Scientist: The target is a DUF1573 domain-containing protein from Chitinophaga pinensis: MKPLYTCLLMMLWSLAVTAQKKSDPKIIGKAKFLMTEVNFNNLPANKPYVGLIMFINVSKEPLTILEINNECSCFTASPREKVIYPNEKGIITYKVDNPPKGSIRKKSFIRFKEMKEPVGIVVRGRFI

The starting nanobody, numbered sequentially along its chain, is: QVQLQESGGGLVQAGGSLRLSCAASGSISSLYGNGWYRQAPGKLRELVAAINSQGYIDYADSVKGRFTISRDNAKNTVYLQMNSLKAEDTAVYYCNADAYPGDPIKSYWGQGTQVTVSS

Co-folded model of the target and the binder:
Amino acid sequence: MKPLYTCLLMMLWSLAVTAQKKSDPKIIGKAKFLMTEVNFNNLPANKPYVGLIMFINVSKEPLTILEINNECSCFTASPREKVIYPNEKGIITYKVDNPPKGSIRKKSFIRFKEMKEPVGIVVRGRFI
Amino acid sequence: QVQLQESGGGLVQAGGSLRLSCAASGSISSLYGNGWYRQAPGKLRELVAAINSQGYIDYADSVKGRFTISRDNAKNTVYLQMNSLKAEDTAVYYCNADAYPGDPIKSYWGQGTQVTVSS
Repeated sequence: MKPLYTCLLMMLWSLAVTAQKKSDPKIIGKAKFLMTEVNFNNLPANKPYVGLIMFINVSKEPLTILEINNECSCFTASPREKVIYPNEKGIITYKVDNPPKGSIRKKSFIRFKEMKEPVGIVVRGRFI
Repeated sequence: QVQLQESGGGLVQAGGSLRLSCAASGSISSLYGNGWYRQAPGKLRELVAAINSQGYIDYADSVKGRFTISRDNAKNTVYLQMNSLKAEDTAVYYCNADAYPGDPIKSYWGQGTQVTVSS
């Protein structure tokens, strides 16, 4: 009689569980964003939400925020500082204004004086 | 208001480790982000590490793989674990926090803690 060796090997594969890692920062032109998409998963509807989006000026020159163009009044973003010096954090504050029940996906566009294309930031989520 | 206190600096030999702490106190409703900066004599201040309230992290290239930023949200404390220290890590290290209350969200700074790495 031979012991059945193949069953033991299949059980070794089931023990590797890794926690899902946050995505790495993304370089967009002269700025490195820690994240550009805000996700609201099943949060209460009909109340305001505020927060921030953080980036680093990875260039050797100041970055100047000229404007932020919001897709709607329901998601607005504003710069805390208009000028961000090299190797410093830039902060964009945002507000989601009393979202109704349902799903949303809204954009704002950050225009930097020193960059040809605006940077898009997105709020996405479900409100219940 | 919000006050930040750094601790854990000191003198250490090259190759050694230090753990910096930054405790936030005062009237804090929400802590949205933290950073560690450093400034060596005669040099510009530089961002070393940043973390936001959602756990996204960035490091300066010079410290990647050696330094780890973390937060304890229950204690309103941010940490910087510094391993494999080099002489060029010698600087005053400053804690930064982006927190409510403040309109807009206000930035707060600690007084700094000296880190000296001997050869």

All structures and binding outcomes here are computed predictions, not measurements.

What happens with D98W and K106Y in the binder?

Colleague: Predicted affinity falls sharply, and the variant has no reliable pose. Binder D98, in CDR3, forms salt bridges with target R80 and K89 and rests against I91, while binder K106 only grazes R80. Tryptophan puts a bulky neutral ring where an acid pairs with two positive charges. That is a plausible cause, though the swaps aren't separated.

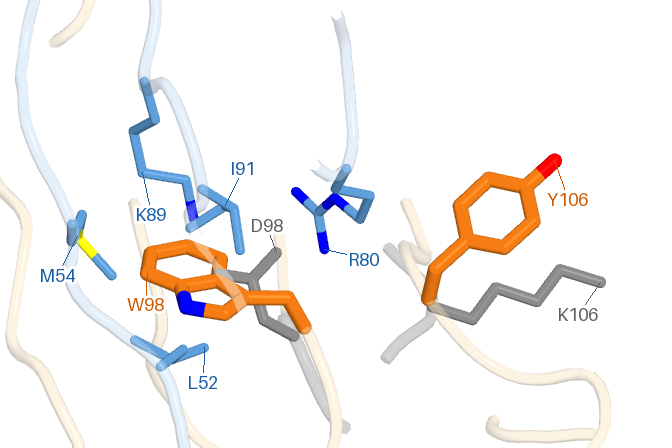
D98W and K106Y overlaid on the earlier pose near target R80, K89 and I91, with old side chains gray, new ones orange and target residues blue. Each close-up shows one of several predicted models, with close polar atoms joined by dashes; the text follows the consensus of the predictions, so the two can differ.

Scientist: What about G35I, N96M and K106Y?

Colleague: Together they are predicted to be highly deleterious, leaving the placement uncertain. In the starting design, binder N96 in CDR3 hydrogen-bonds to target K89, and G35 in CDR1 lightly touches the same lysine. Methionine is a poor substitute for that polar partner, and isoleucine may crowd the spot. K106Y could also contribute.

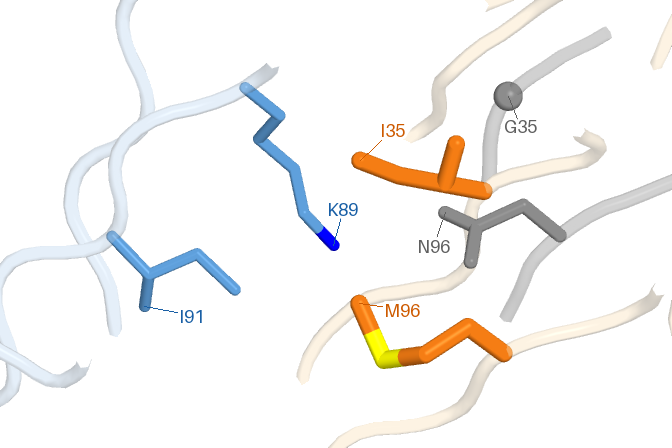
G35I and N96M beside target K89 and I91.

Scientist: And Y56P with D58I, in CDR2?

Colleague: This is expected to be a much weaker binder, with no dependable pose. Binder Y56 lies against target K22, L34 and M35. Binder D58 meets P25 and L34 and forms a salt bridge with target K32. Proline may distort the CDR2 backbone, and isoleucine changes both shape and charge at 58, but I can't tell which matters.

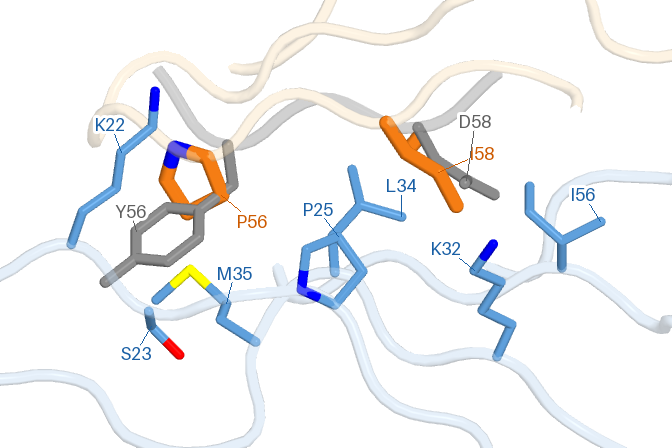
Y56P and D58I near target K22, P25, K32, L34 and M35.

Scientist: How do S53I and D103Y fare?

Colleague: Predicted binding is improved, and this becomes the running best. Binder position 53, in CDR2, makes no consistent contact as either serine or isoleucine. In CDR3, D103 has none either, while Y103 just reaches target T93. A tyrosine may cover the strand surface better than a short acid, but so light a touch doesn't really explain the gain.

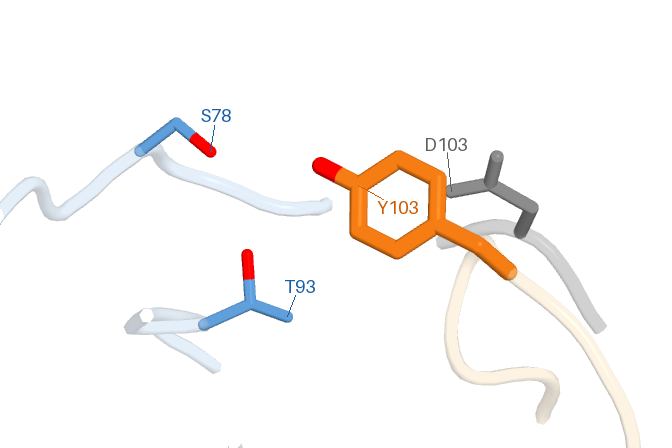
D103Y near target S78 and T93.

Scientist: With those carried forward, what do Y32R, G55E and I105W do?

Colleague: They are predicted to be very harmful, and no trustworthy pose emerges. Binder Y32 in CDR1 covers target V50, G51 and L52, and I105 in CDR3 meets G51, L52 and T93. Arginine brings charge to this largely nonpolar strand, and tryptophan may be too big for isoleucine's place. Binder G55 only brushes target K22, though replacing glycine could strain CDR2.

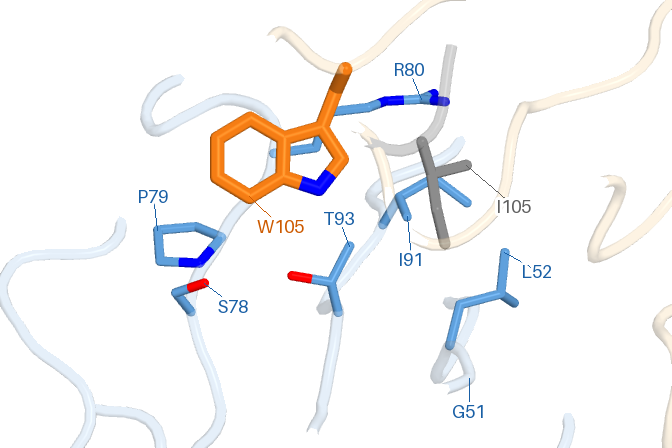
I105W overlaid on the earlier pose near target G51, L52 and T93.

Scientist: Suppose the swaps are Y32G, A50V and N96A.

Colleague: Predicted affinity drops steeply, and the binder's position is unresolved. Glycine removes the ring that covers target V50 to L52, and alanine cannot keep the hydrogen bond to target K89. Binder A50, in CDR2, skims target L34, M54 and K89, so valine might also be a tight fit.

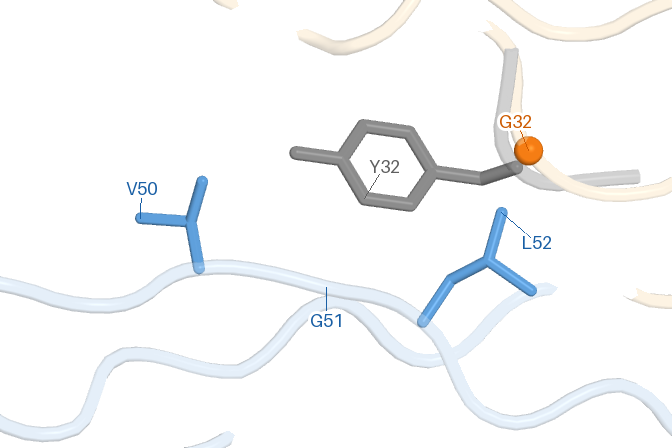
Y32G overlaid on the earlier pose against target V50, G51 and L52.

Scientist: What comes of D98G and I105N?

Colleague: Predicted binding is greatly reduced, without a credible pose. In the running best, binder D98 touches target L52 and I91 as well as pairing with R80 and K89, and glycine offers no side chain for either job. Asparagine at 105 puts a polar amide where isoleucine meets target L52. Either change could account for the loss.

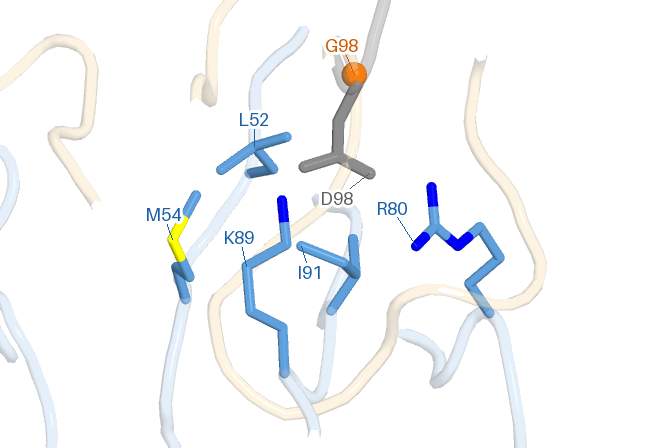
D98G overlaid on the earlier pose near target L52, R80, K89 and I91.

Scientist: And Y32A together with Y56N?

Colleague: The pair is predicted to be strongly deleterious, and the pose is uncertain. Two binder rings go at once, one from target V50, G51 and L52, the other from K22, L34 and M35. Alanine probably leaves the first patch poorly covered. This variant can't tell us what asparagine does by itself.

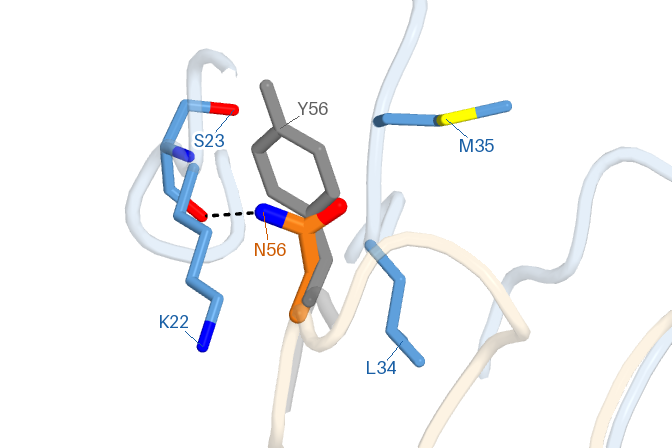
Y56N near target K22, S23, L34 and M35.

Scientist: How about Y32F, Q54K and Y56K?

Colleague: Expect a far weaker binder, again with no reliable placement. Binder Q54, in CDR2, hydrogen-bonds to target K22 through a backbone contact and leans on M35. The new lysines at 54 and 56 could be repelled by K22 and suit the nonpolar L34 and M35 poorly. Phenylalanine at 32 removes only a hydroxyl, but its effect isn't isolated.

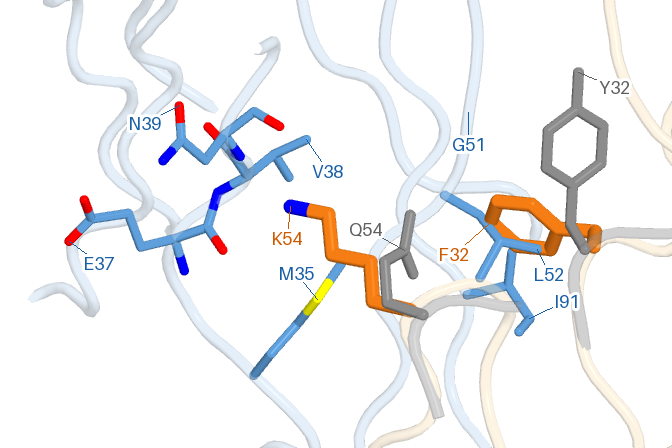
Y32F and Q54K overlaid on the earlier pose near target M35, G51 and L52.

Scientist: What do Y32W and Y56F give?

Colleague: A large fall in predicted affinity. Binder W32 still covers target V50, G51 and L52, and F56 still meets K22, L34 and M35. Binder Q54 loses its hydrogen bond to K22, while framework Y37 gains one to target E88 and binder I53 reaches target W13. These contacts don't explain so large a drop. Keeping aromatic rings on the same neighbors is apparently not enough.

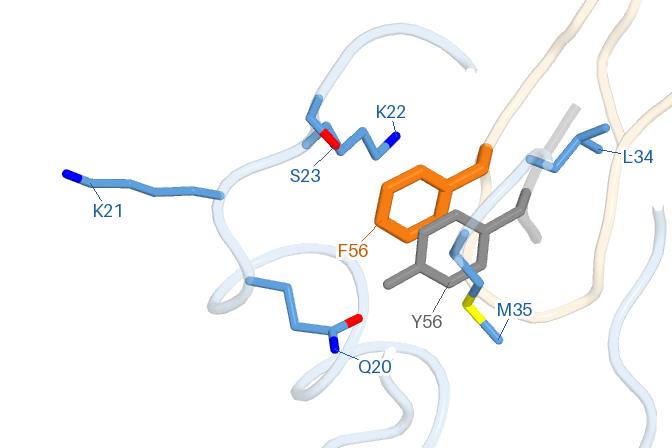
Y56F near target K22, S23, L34 and M35.

Scientist: What is the outcome for I57Q, D98F and S107Y?

Colleague: Predicted binding is severely reduced, and no dependable pose remains. Binder I57 in CDR2 only grazes target P25 and L34, as S107 in CDR3 does R80. Phenylalanine at 98, however, cannot form the salt bridges to R80 and K89. Tryptophan, glycine and phenylalanine there all accompany large losses, which suggests the acid matters, although each comes with other swaps.

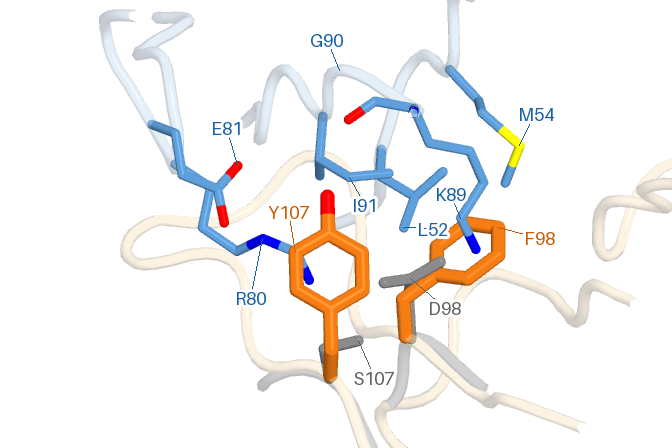
D98F and S107Y overlaid on the earlier pose near target R80, K89 and I91.

Scientist: And D58Y with K106D?

Colleague: These are predicted to be beneficial, giving a new running best. Binder Y58 rests against target K32 and I56, giving up the aspartate's salt bridge and its contacts with P25 and L34. Binder N52 now reaches L34. So that salt bridge looks dispensable, perhaps because a ring can lie along the lysine's hydrocarbon chain. D106 touches target R80 as lightly as K106 does, but an acid may be the better neighbor for arginine. Neither swap can take sole credit.

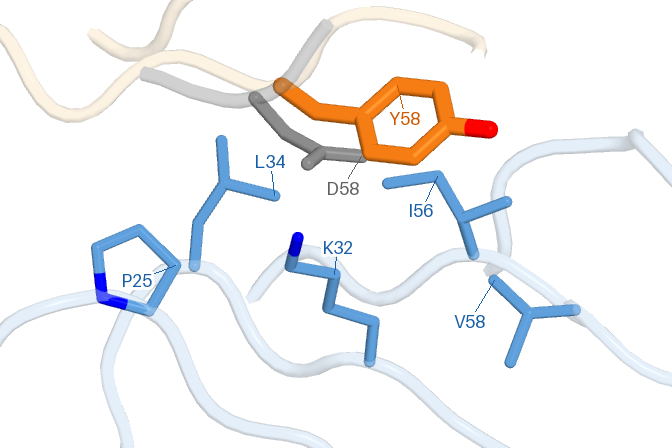
D58Y near target P25, K32, L34 and I56.

Scientist: Building on that, what about L31I, N52I and Y56N?

Colleague: Predicted affinity rises, and all three join the running best. Binder I52, in CDR2, contacts target L34, M35 and M54, where asparagine meets only L34, so a nonpolar side chain seems to suit this cluster. Binder N56 gives up the tyrosine's contact with M35, keeps L34, and hydrogen-bonds to the backbone of target S23 and L34. Position 31, in CDR1, has no lasting contact either way.

Y56N also appears in the variant with Y32A, where predicted binding is much reduced. That may point to Y32A as the problem there, or N56 may need its new neighbors at 52 and 58.

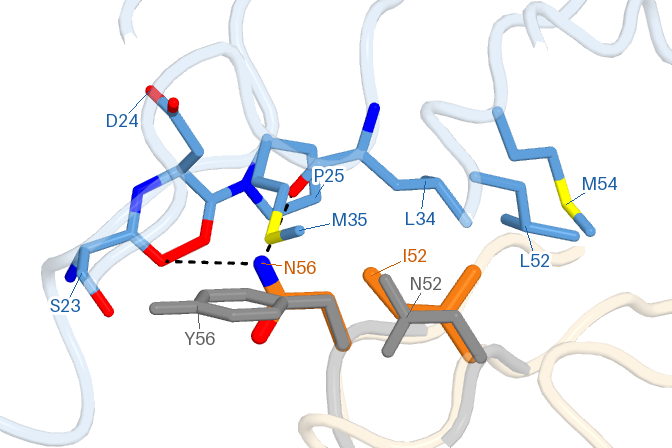
N52I and Y56N near target S23, L34, M35 and M54.

Scientist: What happens with G55D and Y100F?

Colleague: Predicted binding is much reduced, and the pose shifts. Binder D55 brushes target K22, where glycine has no regular contact in the running best. In CDR3, Y100 touches target V50, and F100 adds W13 and L52. Binder Y32 and I53 also reach W13, and framework L47 reaches K89, but Y32 slips off V50 and G51. The new contacts may be a poor trade for that ring's original seat.

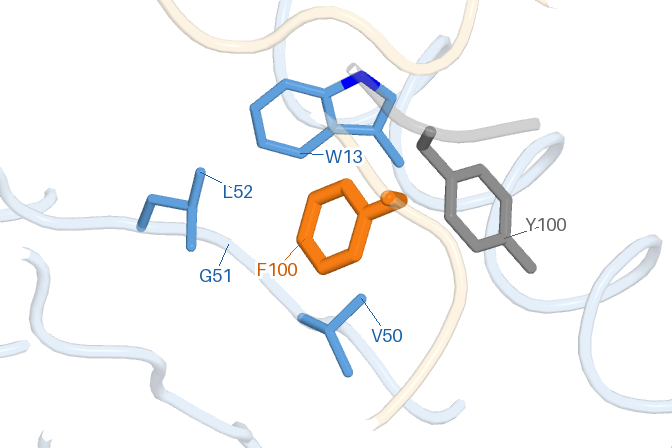
Y100F near target W13, V50, G51 and L52, with the old binder overlaid on the new pose.

Scientist: And G33R with I52S?

Colleague: That combination is predicted to be very harmful, and no reliable pose is found. Binder G33, in CDR1, lightly touches target L52 and M54, where a long, charged arginine may not fit. Serine at binder position 52 is small and polar, so it probably loses much of isoleucine's contact with target L34, M35 and M54.

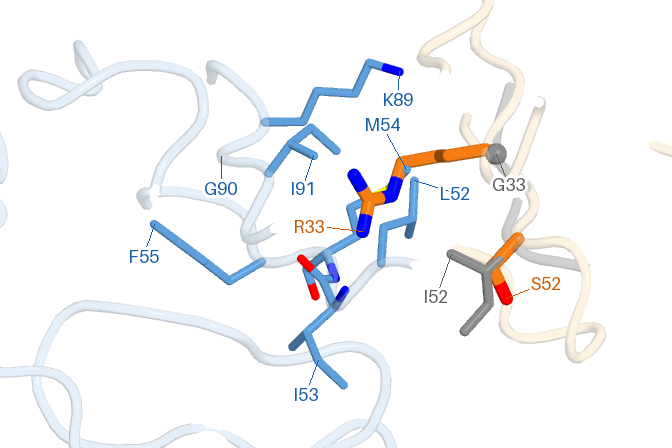
G33R and I52S overlaid on the earlier pose near target L52, M54 and K89.

Scientist: Which design is best overall?

Colleague: The one carrying L31I, N52I, S53I, Y56N, D58Y, D103Y and K106D. It is expected to be a much stronger binder than the start, and its interface is modelled with confidence: QVQLQESGGGLVQAGGSLRLSCAASGSISSIYGNGWYRQAPGKLRELVAAIIIQGNIYYADSVKGRFTISRDNAKNTVYLQMNSLKAEDTAVYYCNADAYPGYPIDSYWGQGTQVTVSS

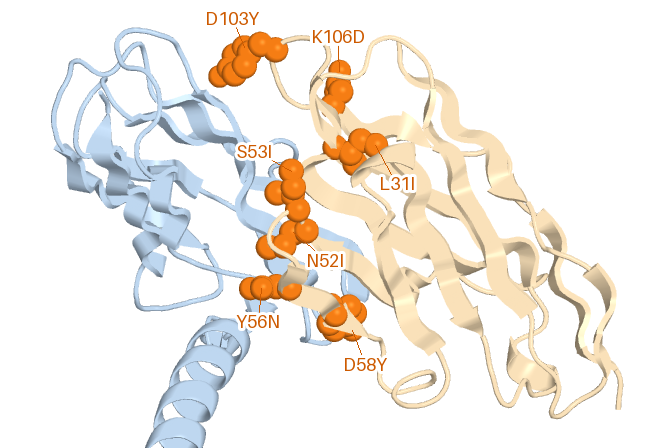
The final complex, with the target pale blue, the binder pale orange and side chains that differ from the start shown as orange spheres.

Scientist: So what does this target want from a binder?

Colleague: The predictions favor nonpolar coverage of its strands, alongside polar partners for R80 and K89. Binder Y32, Y100 and I105 cover the V50 to L52 stretch, with Y103 against target K95. An acid at binder 98 pairs with R80 and K89, and an amide at 96 hydrogen-bonds to K89. From the framework, Y37 touches K89, R45 pairs with target E88, and L47 meets target I56.

In CDR2, they favor isoleucine at 52 against target L34, M35 and M54, asparagine at 56 to bond with the loop backbone, and tyrosine at 58 against target K32 and I56.

They disfavor variants that replace binder Y32, even with another aromatic, or that give up N96, D98 or I105. The same goes for those adding side chains at glycines 33, 35 or 55, or putting lysines near target K22. Every variant combines swaps, so each of these preferences remains an inference.